# Designing an antibody against a DUF465 domain-containing protein

The target is a DUF465 domain-containing protein from Campylobacterota: MQISFTKEQLELIAQKETFIAQKAALLREYKSYQNDLEFAQDDFEKGLITAKREKLAAQVRALGQQIREIESWENQA

The starting antibody Fv, with heavy (HC) and light (LC) chains each numbered sequentially, is: VH: EVQLQESGPSLVKPSQTLSLTCSVTGDSITRKKWSWIRKFPGNKLEYMGYIKPDGSTSYHPSLKSRISITRDTSKNQYYLQLNSVTTEDTATYYCASGVPSVWGAGTTVTVSS VL: DIVLTQSPATLSVTPGDSVSLSCRASQSVNNIFHWYQQKSHESPRLLIKYVSILESGIPSRFSGSGSGTDFTLSINSVETEDFGMYFCQQYYNNIYTFGGGTKLEIK

All structures and changes in binding described here are predicted by computation, and none is measured.

## 1. What does LC Tyr96Gln do?

LC Tyr96, in CDR-L3, rests against the target's last residue, Ala77, and hydrogen-bonds to its backbone. What happens when glutamine replaces the ring?

The modelled interface holds about level, and the starting design remains the incumbent, or best so far. Gln96 finds no steady partner, and the light chain loses some packing against target Ile3, Ser4 and Phe5. The contacts do not explain why these losses cost so little.

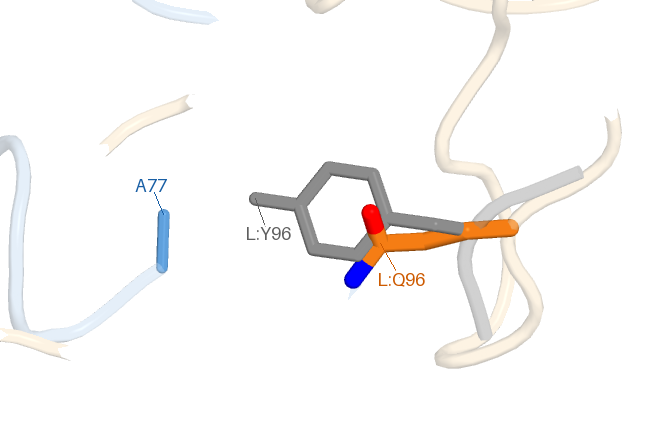
LC Tyr96Gln beside target Ala77, with the old side chain in gray, the new one in orange and the target in blue. The close-ups each come from a single predicted structure, whose polar contacts are dashed; the discussion ignores those that don't recur across predictions.

## 2. What about LC Asn93Tyr?

LC Asn93, in the same loop, hydrogen-bonds through its backbone to target Gln2. How does a larger side chain fare here?

The modelled interface deteriorates, and the mutant cannot be placed reliably on the target. Tyrosine has the same backbone atoms to offer, so the likely trouble is a ring too bulky to sit beside the target's N-terminus.

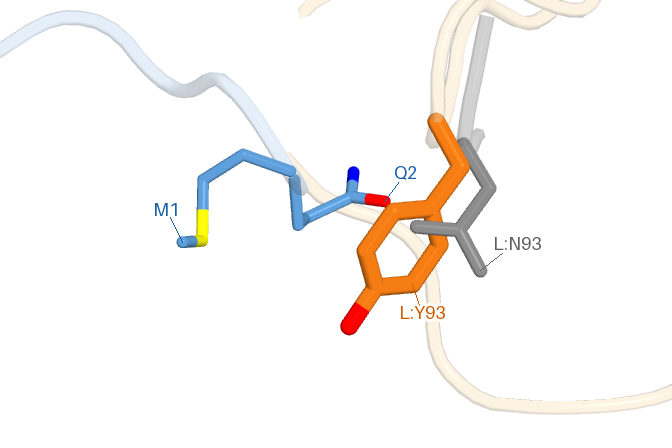
LC Asn93Tyr overlaid on the incumbent's pose, near target Met1 and Gln2.

## 3. How do HC Lys32Thr and LC Asn31Tyr, Ile32Leu and Tyr50Glu combine?

HC Lys32, in CDR-H1, only grazes target Asn75. In CDR-L1, Asn31 lies against target Ser4 and Phe5, bonding to the latter's backbone, while Ile32 touches Ile3 and Phe5. Tyr50, in CDR-L2, covers target Phe5, Leu10, Ile13 and Glu74, and hydrogen-bonds to that glutamate. What follows when all four change?

Together they make the modelled interface deteriorate, leaving the pose uncertain. No single substitution can be blamed, although Glu50 is a suspect: it would put a negative charge among hydrophobic residues and next to another acid.

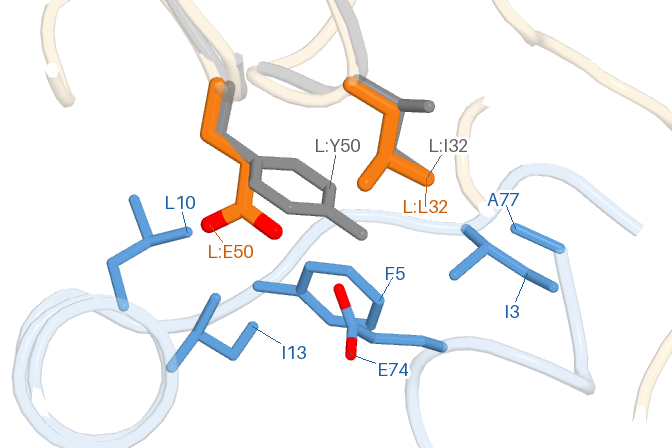
LC Ile32Leu and Tyr50Glu overlaid on the incumbent's pose, with target Ile3, Phe5, Leu10, Ile13, Glu74 and Ala77.

## 4. Where does HC Lys52Asn lead?

HC Lys52, in CDR-H2, brushes target Asn75 and Gln76. What does a shorter, neutral side chain do?

The modelled interface is about as good as before, so the incumbent stays. The antibody adopts a different pose, however, with Asn52 against target Phe39. This mutant therefore says little about what position 52 needs at the original site.

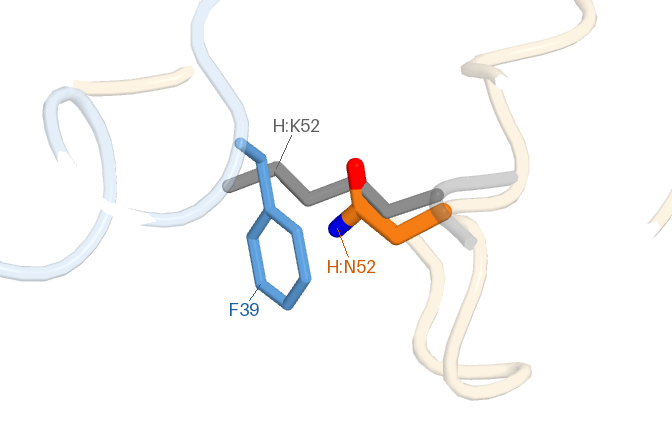
HC Lys52Asn near target Phe39, with the earlier binder overlaid on the new pose.

## 5. What comes of LC Ile53Gln?

LC Ile53, in CDR-L2, sits against Leu10 and Ala14 on a target helix. How does glutamine compare?

With this substitution the modelled interface deteriorates, and no dependable pose emerges. Leucine and alanine side chains offer an amide no hydrogen-bonding partner, so glutamine probably gives up hydrophobic contact for nothing in return.

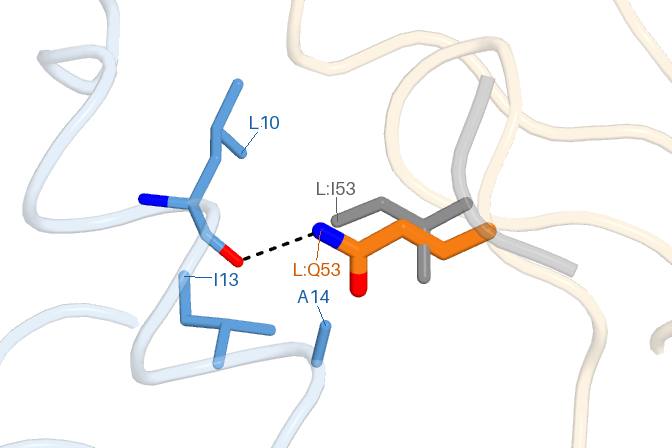
LC Ile53Gln with target Leu10, Ile13 and Ala14.

## 6. How does LC Tyr50His fare?

LC Tyr50 both covers the target's Phe5, Leu10 and Ile13 and bonds to Glu74. What happens with another aromatic ring in its place?

Again the modelled interface deteriorates, with the antibody's placement left in doubt. Histidine is smaller and more polar, so it probably covers the patch less well and may fall short of Glu74. Tyrosine seems suited by pairing a broad ring with a hydroxyl at its tip.

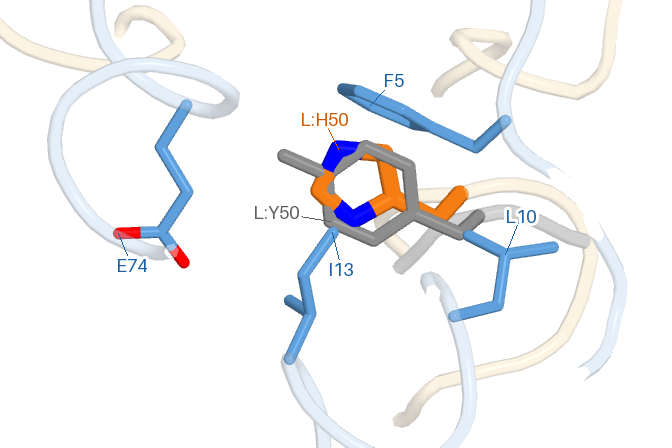
LC Tyr50His with target Phe5, Leu10, Ile13 and Glu74.

## 7. What does HC Lys32Tyr change?

HC Lys32 has only its glancing contact with target Asn75. What does tyrosine make of this position?

The modelled interface improves, and this mutant becomes the incumbent. Tyr32 lies against target Glu71, and neighbouring HC Arg31 gains a salt bridge to the same glutamate. Farther away, LC Ser56 meets target Glu17, while LC Ile32 loses touch with Ile3. The ring plausibly gives Glu71 a surface to rest on and helps position the arginine.

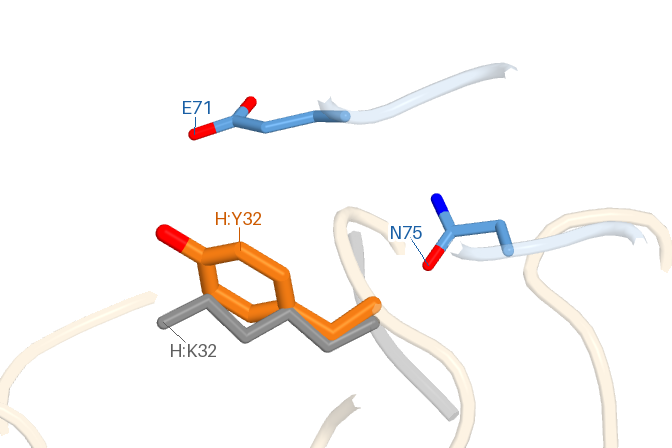
HC Lys32Tyr beside target Glu71 and Asn75.

## 8. What is the effect of LC Val29Glu?

LC Val29, in CDR-L1, has no lasting contact with the target. What does a charge do here?

The modelled interface is essentially unchanged, and the substitution is not kept. Glu29 also stays clear of the target. Elsewhere, HC Lys33 bonds to the backbone of target Glu74 and LC Ile32 regains Ile3, while LC Asn30 loses its packing on Ser4. These shifts may simply cancel.

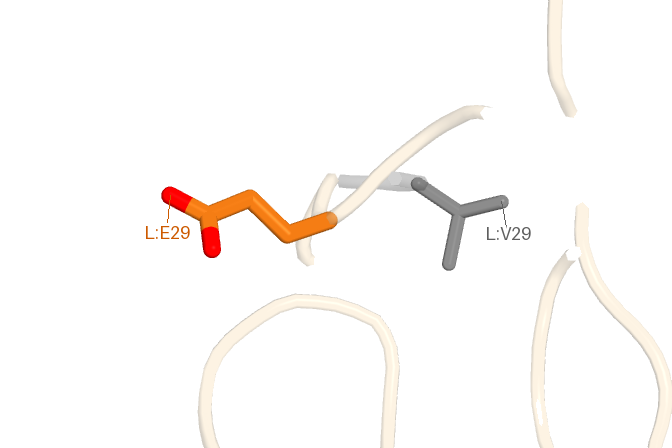
LC Val29Glu, with no target residue near enough to draw.

## 9. How do HC Ser58Gly and Pro100Leu and LC Val29Glu and Tyr91Leu combine?

HC Ser58 in CDR-H2, HC Pro100 in CDR-H3 and LC Val29 all lack steady target contacts. LC Tyr91, in CDR-L3, touches target Ile3 and Ala77. What do the four substitutions do together?

They yield a new incumbent: the modelled interface improves, and all four are carried forward. Leu91 keeps both of the tyrosine's partners, and the other three still make no steady contact. LC Asn31 gains a hydrogen bond to target Ser4, and LC Ile32 packs against Ile3 and Ser4. Meanwhile, LC Asn30 loses its packing on Ser4, and LC Tyr96 its bond to Ala77.

A smaller residue at 91 may let the target's N-terminal segment settle against CDR-L1, but the credit cannot be assigned. Only Val29Glu has been tried alone, and it was neutral.

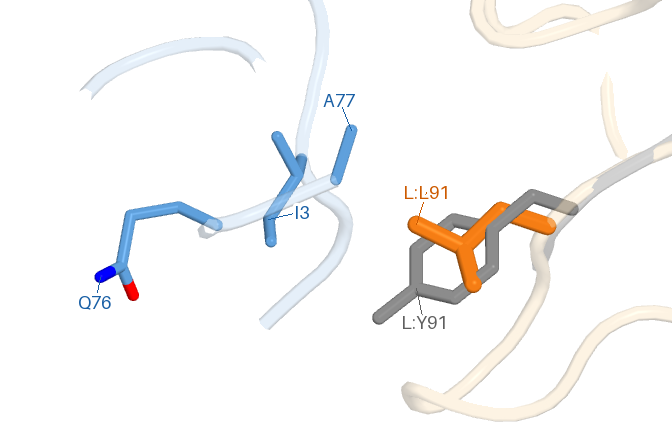
LC Tyr91Leu with target Ile3, Gln76 and Ala77.

## 10. What follows from LC Val51Ile?

LC Val51, next to Tyr50 in CDR-L2, does not steadily touch the target. What difference does one more carbon make?

The modelled interface improves, and Ile51 joins the incumbent. It makes no steady target contact either, so the contacts leave the gain unexplained. It may support the loop that carries Tyr50 and Ile53.

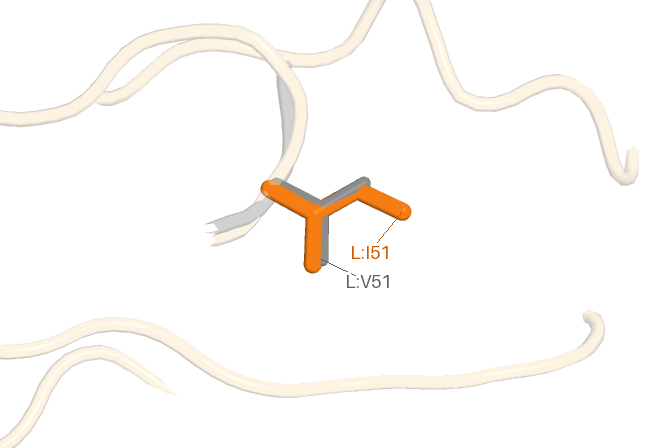
LC Val51Ile, with no target residue near enough to draw.

## 11. What about HC Ser101Pro?

HC Ser101, in CDR-H3, likewise has no regular partner on the target. How does proline affect things?

Here too the modelled interface improves, and the mutant takes over as incumbent. Pro101 stays off the target, but nearby HC Val99 gains a backbone hydrogen bond to target Lys16, and HC Lys33 packs against Asn75. HC Arg31 also comes near target Arg68, a pairing of like charges that is unlikely to help. Proline restricts the backbone and may hold CDR-H3 in a shape that presents Val99 well.

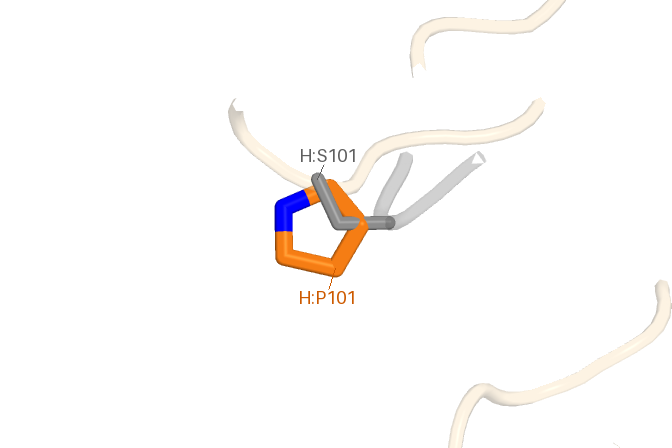
HC Ser101Pro, with no target residue near enough to draw.

## 12. How do HC Lys52Ser and LC Tyr50Ile, Leu91Val and Asn94Lys combine?

HC Lys52 now hydrogen-bonds to target Gln76, which LC Asn94 in CDR-L3 just skims. LC Tyr50 still covers Phe5, Leu10 and Ile13 and bonds to Glu74, while LC Leu91 touches Ile3 and Ala77. What happens when these four are replaced?

The modelled interface deteriorates sharply, and no trustworthy pose remains. Isoleucine at 50 has neither the ring nor the hydroxyl, which fits the earlier results there. Still, the shorter side chains at HC 52 and LC 91, or the new charge at LC 94, could also contribute.

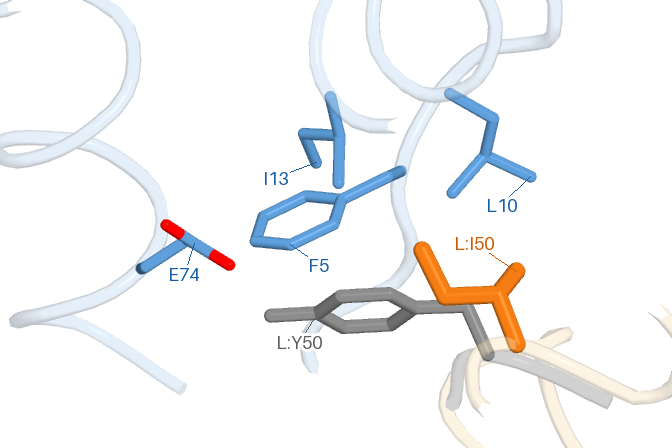
LC Tyr50Ile overlaid on the incumbent's pose, with target Phe5, Leu10, Ile13 and Glu74.

## 13. How do HC Tyr32Pro and LC Ile32Pro, Tyr92Val and Tyr96Ile combine?

HC Tyr32 rests on target Glu71, and LC Ile32 now touches Ile3, Ser4, Phe5 and Ala77. In CDR-L3, Tyr92 lies against target Gln2, and Tyr96 again both packs on and bonds to Ala77. How does this set fare?

The result is a steep deterioration of the modelled interface, with no reliable placement. Three contacting rings disappear, and two prolines may distort their loops. The individual effects cannot be separated.

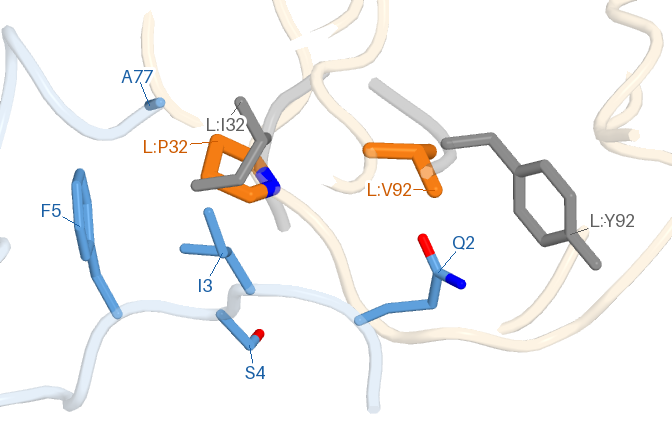
LC Ile32Pro and Tyr92Val overlaid on the incumbent's pose, with target Gln2, Ile3, Ser4, Phe5 and Ala77.

## 14. What does LC Asn93Asp do?

LC Asn93 now hydrogen-bonds to target Gln2 through both backbone and side chain. How does aspartate compare?

The modelled interface neither gains nor loses appreciably, and the incumbent keeps asparagine. Asp93 preserves both bonds, though LC Asn30 loses its bond to the backbone of target Ile3. Taken with the tyrosine mutant, this suggests that a compact polar side chain matters more here than charge.

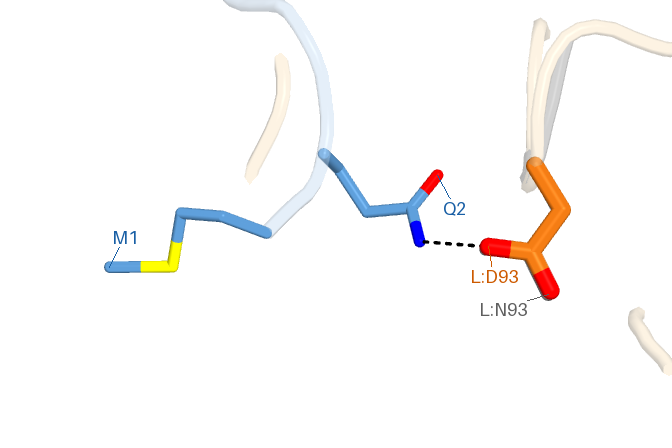
LC Asn93Asp near target Met1 and Gln2.

## 15. What comes of LC Asn30Val?

LC Asn30, in CDR-L1, hydrogen-bonds to the backbone of target Ile3 and lies against Ser4. What does a nonpolar residue of similar size do?

The modelled interface deteriorates, so the incumbent stands. Val30 only grazes target Gln2, and Ser4 loses both a backbone bond from LC Asn31 and packing from LC Ile32. LC Leu91 gains a backbone bond to Gln2, and HC Arg31 is no longer close to Arg68, but these changes evidently do not compensate. The amide probably helps hold the target's N-terminal segment along CDR-L1.

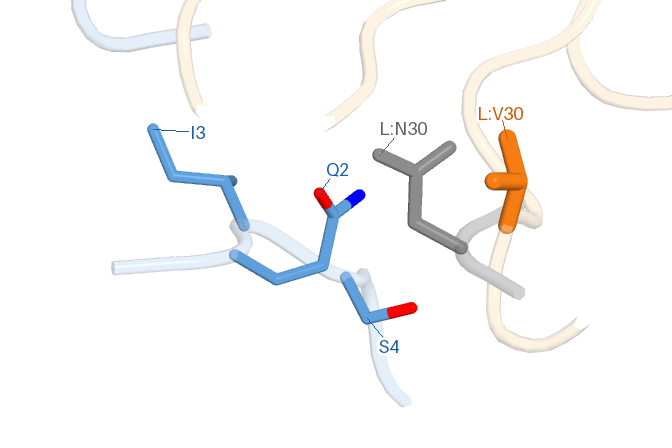
LC Asn30Val with target Gln2, Ile3 and Ser4.

## The best design and what the target favors

The best design is the incumbent from mutant 11: VH: EVQLQESGPSLVKPSQTLSLTCSVTGDSITRYKWSWIRKFPGNKLEYMGYIKPDGSTGYHPSLKSRISITRDTSKNQYYLQLNSVTTEDTATYYCASGVLPVWGAGTTVTVSS VL: DIVLTQSPATLSVTPGDSVSLSCRASQSENNIFHWYQQKSHESPRLLIKYISILESGIPSRFSGSGSGTDFTLSINSVETEDFGMYFCQQLYNNIYTFGGGTKLEIK

It carries HC Lys32Tyr, Ser58Gly, Pro100Leu and Ser101Pro, and LC Val29Glu, Val51Ile and Tyr91Leu. Its modelled interface is confidently placed and greatly improved over the start.

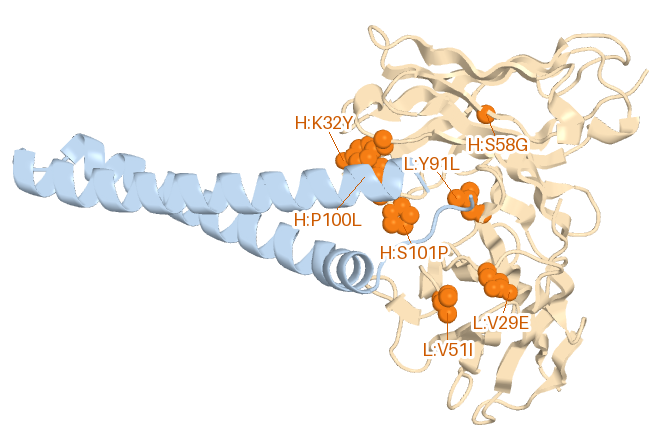
The final complex, with the target in pale blue, the binder in pale orange and side chains that differ from the start as orange spheres.

Along the target's N-terminal segment, Gln2 to Phe5, the predictions favor small hydrogen-bonding side chains: asparagine at LC 30 and asparagine or aspartate at LC 93. LC Asn31 adds further bonds, while LC Ile32, Leu91 and Tyr92 supply packing. For the hydrophobic surface of target Phe5, Leu10, Ile13 and Ala14, they favor nonpolar LC Ile53 and LC Tyr50, whose hydroxyl also reaches Glu74.

Near the target's C-terminus, they favor tyrosine at HC 32 beside Arg31, both engaging Glu71. HC Lys33, Lys52, Pro53 and Val99 meet the stretch from Glu71 to Ala77, as does LC Tyr96, which proved replaceable in the starting design. Away from direct contact, LC Ile51 and HC Pro101 are favored, perhaps for shaping their loops.

The predictions argue against a bulky ring at LC 93, a nonpolar residue in place of LC Asn30, a polar one at LC 53, and replacing LC Tyr50. They also discourage changing several contacting residues at once.